The target is N-(5'-phosphoribosyl)anthranilate isomerase from Bacteroidota.

Target sequence: MIVKVCGMRLASNIREAETSGADWMGFIFYERSPRFVGTLPEYLPQHLQRVGVFVNSDYSYIINKVCQFRLDYVQLHGQESPELCRSLHQAGAGVIKAFALREPDDLKQTALYAPYCDWFLFDTPSDAYGGSGKRFDWKLLDSYEGPLPFLLSGGLSPESIESLSRFRNPWWQGIDLNSGFELHPGEKDIPRLKTFINLFKTLDL

Starting binder, a nanobody, numbered like the target sequentially along its chain: QVQLVETGGGLVQPGGSLRLSCTASGFKYRIPTSTWYRQAPGKQRELVAVIYAFLGDTNYTDSVRGRFTISRDNTKNMVYLQMNSLKPEDTAVYYCNVNRQNSWGQGTQVTVSS

Predicted structure:
Amino acid sequence: MIVKVCGMRLASNIREAETSGADWMGFIFYERSPRFVGTLPEYLPQHLQRVGVFVNSDYSYIINKVCQFRLDYVQLHGQESPELCRSLHQAGAGVIKAFALREPDDLKQTALYAPYCDWFLFDTPSDAYGGSGKRFDWKLLDSYEGPLPFLLSGGLSPESIESLSRFRNPWWQGIDLNSGFELHPGEKDIPRLKTFINLFKTLDL
Amino acid sequence: QVQLVETGGGLVQPGGSLRLSCTASGFKYRIPTSTWYRQAPGKQRELVAVIYAFLGDTNYTDSVRGRFTISRDNTKNMVYLQMNSLKPEDTAVYYCNVNRQNSWGQGTQVTVSS
């Protein structure tokens, strides 16, 4: 199981998070995010895969960040086209396409992306509109037929461990951790993160 | 579970050539960035070459630049190190790393001796 820690900004926090047992580290390049990485940190992880997170950015902006941060993956978290995914994939980047799931029909579009991506990420729709704050019903993923592996995302916290221990899907290959593990937006609570990752990796999944 | 197998080492005379290969078995996913390291007896492990995800961009340590070439075949999930104009100081165990992971395989011995 892959553990991704997303929303990293500060060099000292990046150094500490690198020792947490995480496999992937995410950097957010969406200017409206409170976790936006405005400048290159003085330290980037040496032993983790580097993931850049974008929302409706054009190809040239994405490639600039890939070169600047030496990213391994690009995560497309908006309404990006399959054609953009193809272009990035052909250029050699690993490609993660994120989908916000409300209903089973949202999974139908994944077939258009599968030839051009390496991973999917399934997320809870934004609560910017005053939603319930609940995670999407993971049973929606019973209708996902692959073929790509996916990360489970959206509102994961230490309290999610029991739900994660019960979740089963043949294409589920990891989790995405962010706000549920922070002191402040863009600064991870390292003891909380280490404790959770250690527990998660002991689960018999 | 990813397992790394390095091959292609051997004994070669100065000025000779070898091609090292790295196979990542059990790996189901794309390998965007790959690295070769080496460790000579009594020395610390050192970076030799890296191939980055984007457009096959590469970098080398100064002592091998112009002599060694790192490359990748995504269809075979293979990483290569072509070593030309070998010198006695290139003698080492060579290791690949395909995931920025701090785990190592057995490596492959390269010995350059007359």

Every structure and every change in binding described here was computed by a predictive model; none was measured in a laboratory.

### Trial 1: Y29R/Y52F/D57E/N99K

These substitutions were made in the incumbent, the best design so far, which here was the starting binder. Tyr29, in CDR1, packed against the target's Trp119. In CDR2, Tyr52 lay against the target's Arg70, and Asp57 formed a salt bridge with that same arginine. Asn99, in CDR3, only grazed the target's Gln49.

The predicted effect of Y29R/Y52F/D57E/N99K on binding was strongly detrimental, and the incumbent stayed. The model gave no dependable placement for the variant, so its new contacts cannot be read. Y52F and D57E are conservative changes, which makes the two added positive charges the more drastic ones, but the trial cannot separate the four.

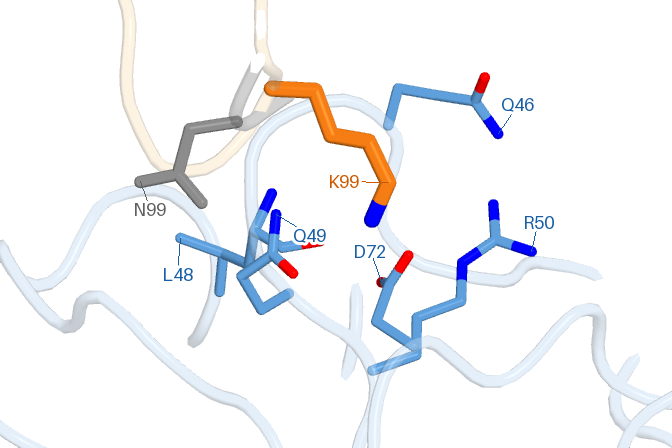
N99K, with the old side chain in gray, the new one in orange and target residues including Gln49, Arg50 and Asp72 in blue, laid onto the earlier design's pose. In every panel, a dashed line is a polar contact in that particular model; only those that persist from model to model count as bonds in the text.

### Trial 2: A53R/R100F

Ala53, in CDR2, made slight contact with the target around Leu71, Asp72 and Ala91 to Ala93. Arg100, in CDR3, packed on the target's His47 and Leu48 and formed a salt bridge with its Asp72, although the target's like-charged Arg50 was close by.

In the model, A53R/R100F rendered the binder far less sticky toward the target, and the incumbent was kept. No reliable pose emerged. Phe cannot form a salt bridge, so the lost pairing with Asp72 probably contributed, though A53R was changed at the same time.

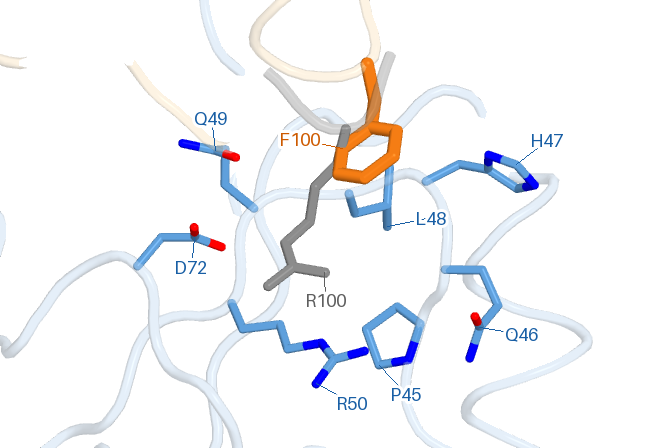
R100F, shown with target residues including His47, Leu48, Arg50 and Asp72.

### Trial 3: N99D/Q101Y

Both positions are in CDR3, and both touched the target only lightly: Asn99 at Gln49 and Gln101 at His47.

The prediction for the binder was that N99D/Q101Y made it bind the target much worse. The incumbent remained the starting binder. The interface could not be placed with confidence, and the slight contacts of the old residues do not explain so large a drop.

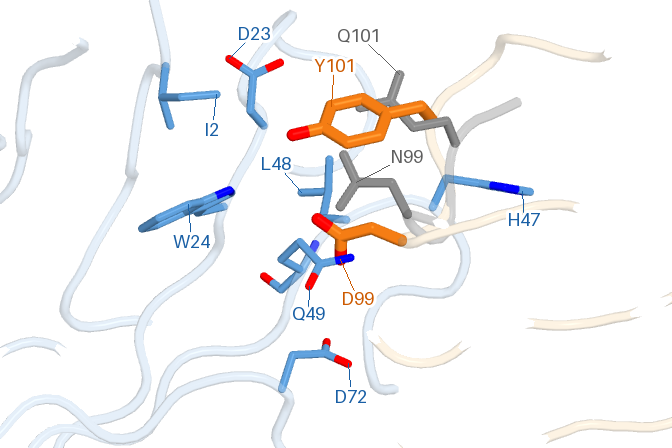
N99D and Q101Y, laid onto the earlier design's pose, with target residues including His47, Leu48 and Gln49.

### Trial 4: R30G/Y52F/A53F/F54W

Arg30, in CDR1, hydrogen-bonded through its backbone to the target's Tyr73 and through its side chain to the backbone of Gly92, and it packed on Gly92 and Asp118. Tyr52 lay on Arg70, and Ala53 touched its surroundings lightly. Phe54, in CDR2, sat against the target's Ile63, Val66, Cys67 and Ala91.

Per the model, binding after R30G/Y52F/A53F/F54W moved sharply downward relative to the incumbent, which was retained. Again no trustworthy pose resulted. Gly has no side chain to replace the contacts of Arg30, a likely contributor, but the larger aromatics at 53 and 54 arrived alongside it.

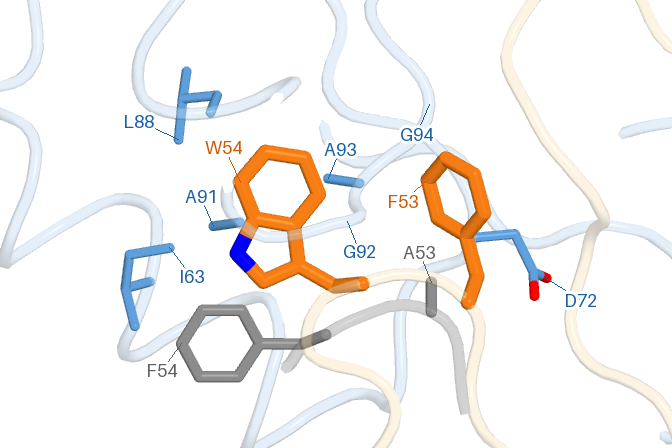
A53F and F54W, laid onto the earlier design's pose, near target residues including Ile63, Ala91 and Gly92.

### Trial 5: A53R/F54V

The same CDR2 pair was changed again, with Ala53 still in light contact and Phe54 still packed on Ile63, Val66, Cys67 and Ala91.

On this prediction, A53R/F54V would make binding much stronger, and the variant became the incumbent. Arg53 gained a hydrogen bond to the backbone of the target's Gly92, while Val54 packed on Val66, Ala91 and Ala93. The binder also shifted, giving up Tyr29's packing on Trp119 and Arg30's hydrogen bonds. A compact Val may suit this small apolar surface better than Phe, but the pair was not separated.

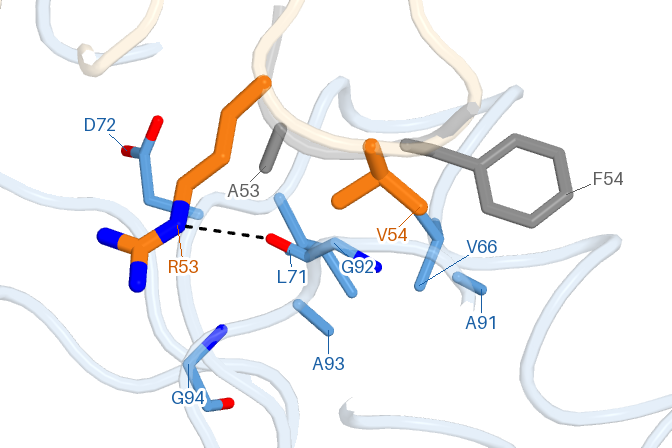
A53R and F54V, with target residues including Val66, Ala91, Gly92 and Ala93.

### Trial 6: N99D/R100F

In the new incumbent, Asn99 hydrogen-bonded to the target's Gln49 through both backbone and side chain. Arg100 packed on His47 and Arg50, hydrogen-bonded to the backbone of Arg70 and kept its salt bridge with Asp72.

The predicted effect of N99D/R100F on binding was severely detrimental, so the incumbent stood. The model settled on no clear pose. Loss of the positive charge facing Asp72 is a plausible cause, but N99D may have mattered too.

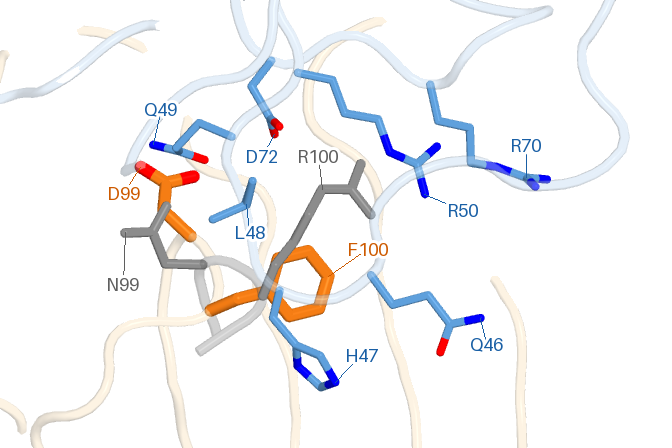
N99D and R100F, with target residues including His47, Gln49, Arg70 and Asp72.

### Trial 7: N99D

This trial tested position 99 alone, starting from the same Asn99 bonded to Gln49.

As modelled, N99D by itself rendered the binder far less sticky toward the target, and it was not carried forward. Asp99 kept a hydrogen bond to Gln49 but lost the one made by the backbone. Elsewhere, Arg30 exchanged its packing on Gly92 for a salt bridge with the target's Asp118. These modest changes do not fully account for the size of the drop.

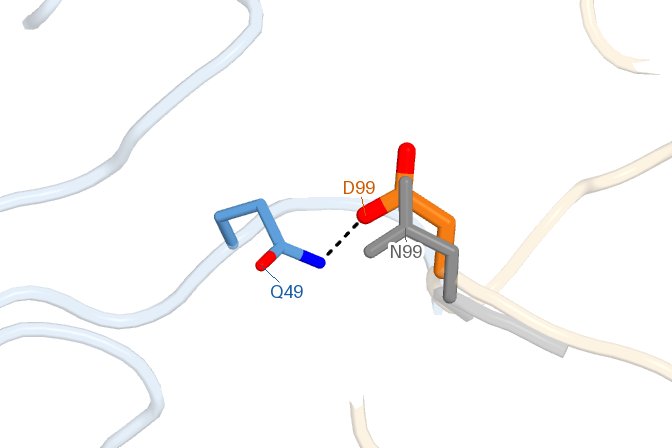
N99D beside the target's Gln49.

### Trial 8: Y52R

Tyr52 packed on the target's Arg70.

The prediction for the binder was that Y52R made it bind the target much worse, leaving the incumbent in place. Arg52 did form a salt bridge with Asp72 and a hydrogen bond to the backbone of Pro45, but it also lay against the like-charged Arg50. The pose shifted, and Leu55 lost its packing and backbone hydrogen bonding with Ala91. The new salt bridge probably did not repay those losses.

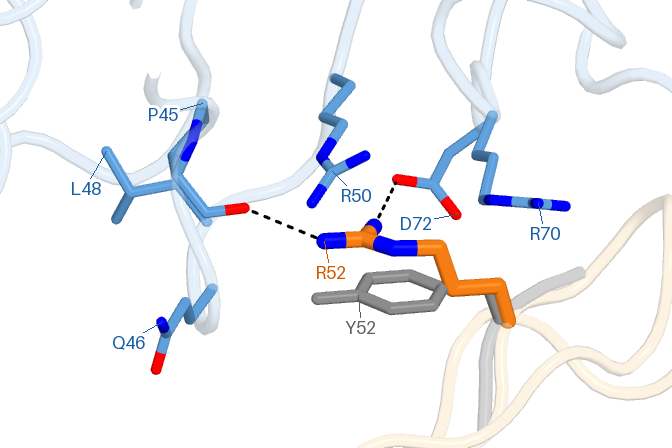
Y52R, with the old binder laid onto the new pose, near target residues including Pro45, Arg50 and Asp72.

### Trial 9: Y52W/V54Y/L55A/N102R

Tyr52 packed on Arg70, and Val54 on Val66, Ala91 and Ala93. Leu55, in CDR2, packed on Ala91 and paired with it backbone to backbone. Asn102, in CDR3, packed on His47.

Per the model, binding after Y52W/V54Y/L55A/N102R moved steeply downward relative to the incumbent, which was unchanged. No pose was firm enough to interpret. Ala offers less apolar surface than Leu, which may have weakened the contact with Ala91, but no single substitution can be blamed.

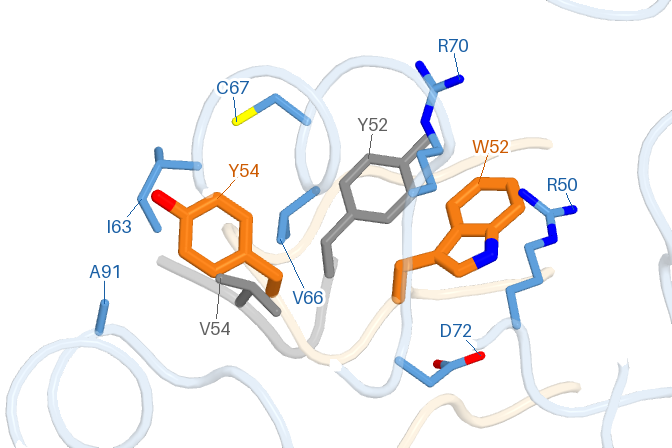
Y52W and V54Y, with target residues including Val66, Arg70 and Ala91.

### Trial 10: Y29S/T33N/Y52F/D57N

Since the shift in pose, Tyr29 had only brushed the target's Asp118, and Thr33, also in CDR1, its Asp72. Tyr52 packed on Arg70, and Asp57 held its salt bridge there.

On this prediction, Y29S/T33N/Y52F/D57N would make binding much weaker, and the incumbent held. The variant's contacts could not be resolved. Asn is uncharged and cannot keep the salt bridge with Arg70, one possible factor among four.

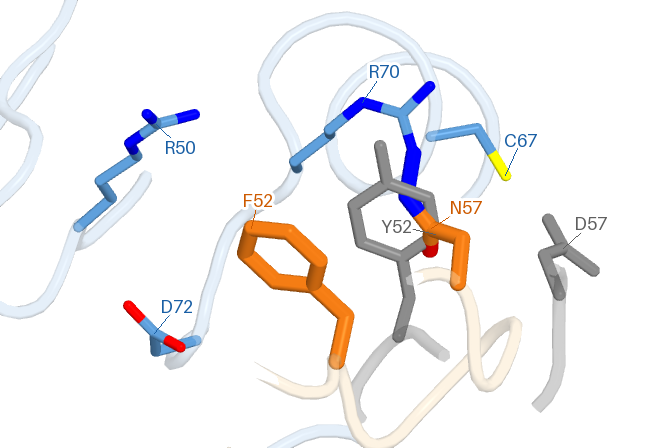
Y52F and D57N, with target residues including Cys67, Arg70 and Asp72.

### Trial 11: Y29R

Tyr29 was changed alone, from its faint contact with Asp118.

The predicted effect of Y29R on binding was neutral, so the incumbent was kept. Arg29 formed a salt bridge with Asp118, and Thr33 gained a hydrogen bond to Asp72. Charged groups must shed water to pair, which may have offset the gain.

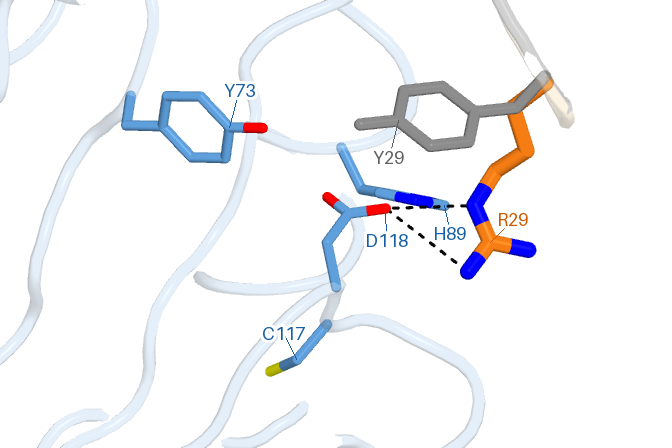
Y29R, with target residues including Tyr73 and Asp118.

### Trial 12: R30N/Q101D

Arg30 packed on the target's Gly92, and Gln101 lightly touched His47.

In the model, R30N/Q101D rendered the binder far less sticky toward the target, and neither change was carried forward. Asn30 made only weak contact with His89 and Gly92, and Asp101 still merely touched His47. Thr33 gained a hydrogen bond to Asp72, and Arg100 packed on Leu48. The shorter Asn probably reached less of the target, but the contacts do not explain so large a loss.

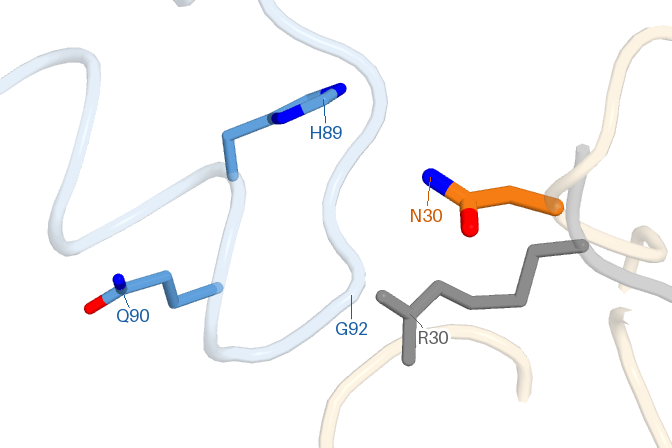
R30N, with the target's His89, Gln90 and Gly92.

### Trial 13: P32L/Y52R/N99D/R100F

Pro32, in CDR1, had no steady contact with the target. Tyr52 packed on Arg70, Asn99 hydrogen-bonded to Gln49, and Arg100 held the salt bridge with Asp72.

The prediction for the binder was that P32L/Y52R/N99D/R100F made it bind the target better, and it became the incumbent. Leu32 packed on Tyr73 and Gly94, Asp99 kept a hydrogen bond to Gln49, and Phe100 packed on His47, Leu48 and Gln49. Arg52 formed a salt bridge with Asp72, and the pose shifted. Arg52 may thus have taken over the charge pairing of Arg100, freeing position 100 for an aromatic. The four were not separated.

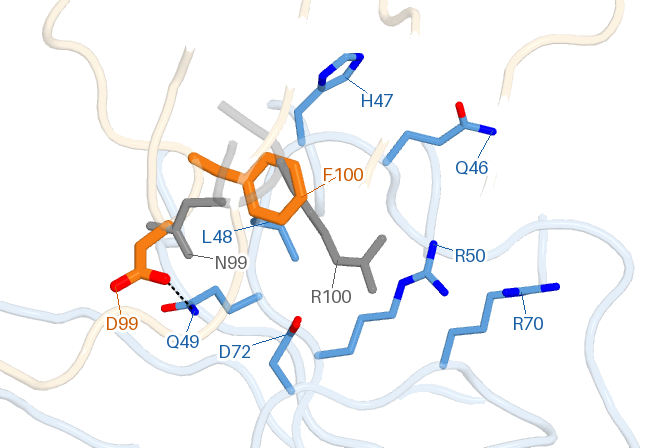
N99D and R100F, with target residues including His47, Leu48, Gln49 and Asp72.

### Trial 14: D57M

Asp57 still formed its salt bridge with Arg70.

Per the model, binding after D57M moved upward relative to the incumbent, and the variant took its place. Met57 packed on Val66, Cys67 and Arg70, and Arg52 also came to pack on Asp72. Apolar contact with Val66 and Cys67 probably outweighed the lost salt bridge.

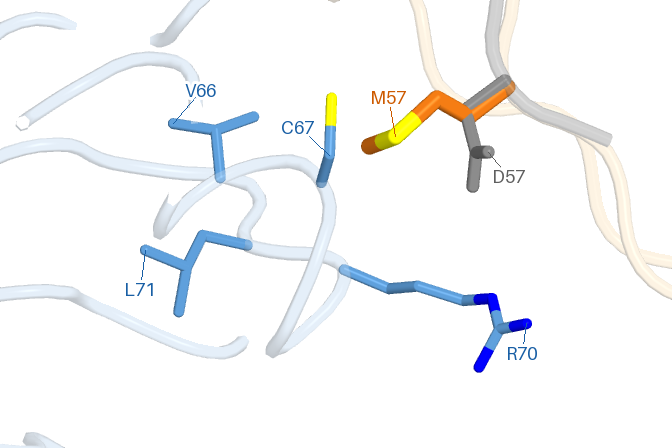
D57M, with target residues including Val66, Cys67 and Arg70.

### Trial 15: R30L/L32K/R52Y/D99N

Arg30 now formed a salt bridge with Asp118 and hydrogen bonds to His89 and to the backbone of His89 and Ala93. Leu32 packed on Tyr73 and Gly94, Arg52 paired with Asp72, and Asp99 bonded to Gln49.

On this prediction, R30L/L32K/R52Y/D99N would make binding much weaker, and the incumbent stayed. No reliable pose was found. Neither Leu30 nor Tyr52 could keep the salt bridge of the Arg it replaced, a likely but unisolated cause.

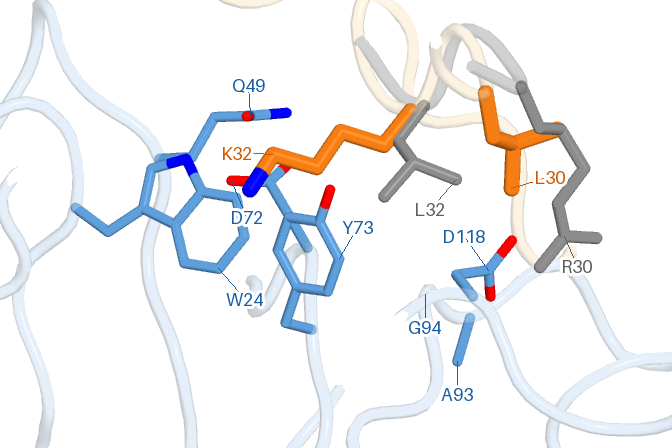
R30L and L32K, laid onto the earlier design's pose, near target residues including Tyr73, Gly94 and Asp118.

### Trial 16: R30I/V54L

Arg30 held the same polar contacts. Val54 packed on Val66, Gly92 and Ala93 and paired with Gly92 backbone to backbone.

The predicted effect of R30I/V54L on binding was detrimental, and the incumbent was retained. Leu54 kept its backbone pairing and touched more of the target, including Leu71, Asp72 and Ala91, whereas Ile30 merely grazed Asp118. The loss of Arg30's polar contacts is therefore the likelier cause, though the two changes came together.

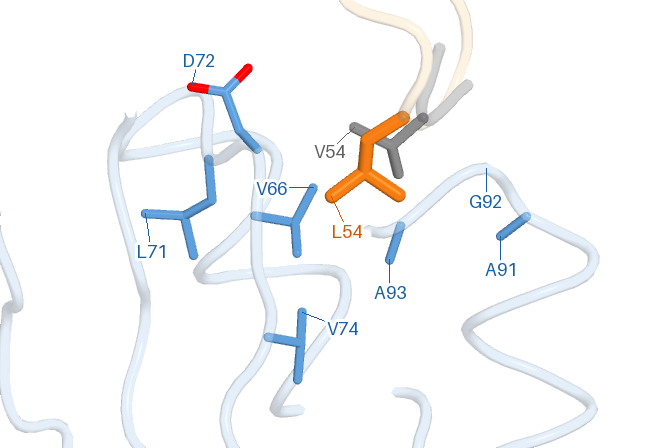
V54L, with target residues including Val66, Leu71, Ala91 and Gly92.

### The best design

The best design overall was the variant from Trial 14.

Final binder sequence: QVQLVETGGGLVQPGGSLRLSCTASGFKYRILTSTWYRQAPGKQRELVAVIRRVLGMTNYTDSVRGRFTISRDNTKNMVYLQMNSLKPEDTAVYYCNVDFQNSWGQGTQVTVSS

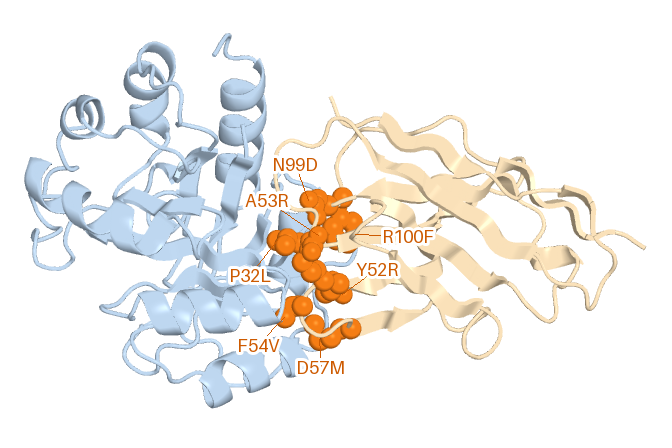
The whole final complex, with the target in pale blue, the binder in pale orange and the side chains that differ from the start as orange spheres.

### What this target favors in a binder

The predictions favor a binder that combines charge pairing at the target's acidic residues with compact apolar contacts between them. Position 30 is best left as Arg, which can reach Asp118 and His89: Gly, Asn, Leu and Ile all appeared in losing trials, though never alone. Asp72 also wants a positive partner, but its position depends on context. Arg100 served early and Arg52 later, while Y52R alone was costly.

In CDR2, Val54 suits the small apolar surface around Val66 and Ala93, and Arg53 accompanied it in the favorable change. Met57 has the clearest support, because D57M was tested alone: apolar reach toward Val66 and Cys67 was worth more than a salt bridge with Arg70. Leu32 and Phe100 add apolar contacts at Tyr73 and His47, but their support comes only from a combined change.

The main thing to avoid is judging a residue apart from its neighbors. N99D was harmful alone yet part of a favorable set, and R100F failed in the trials where position 52 stayed Tyr. A new salt bridge is no guarantee either, as Y29R showed.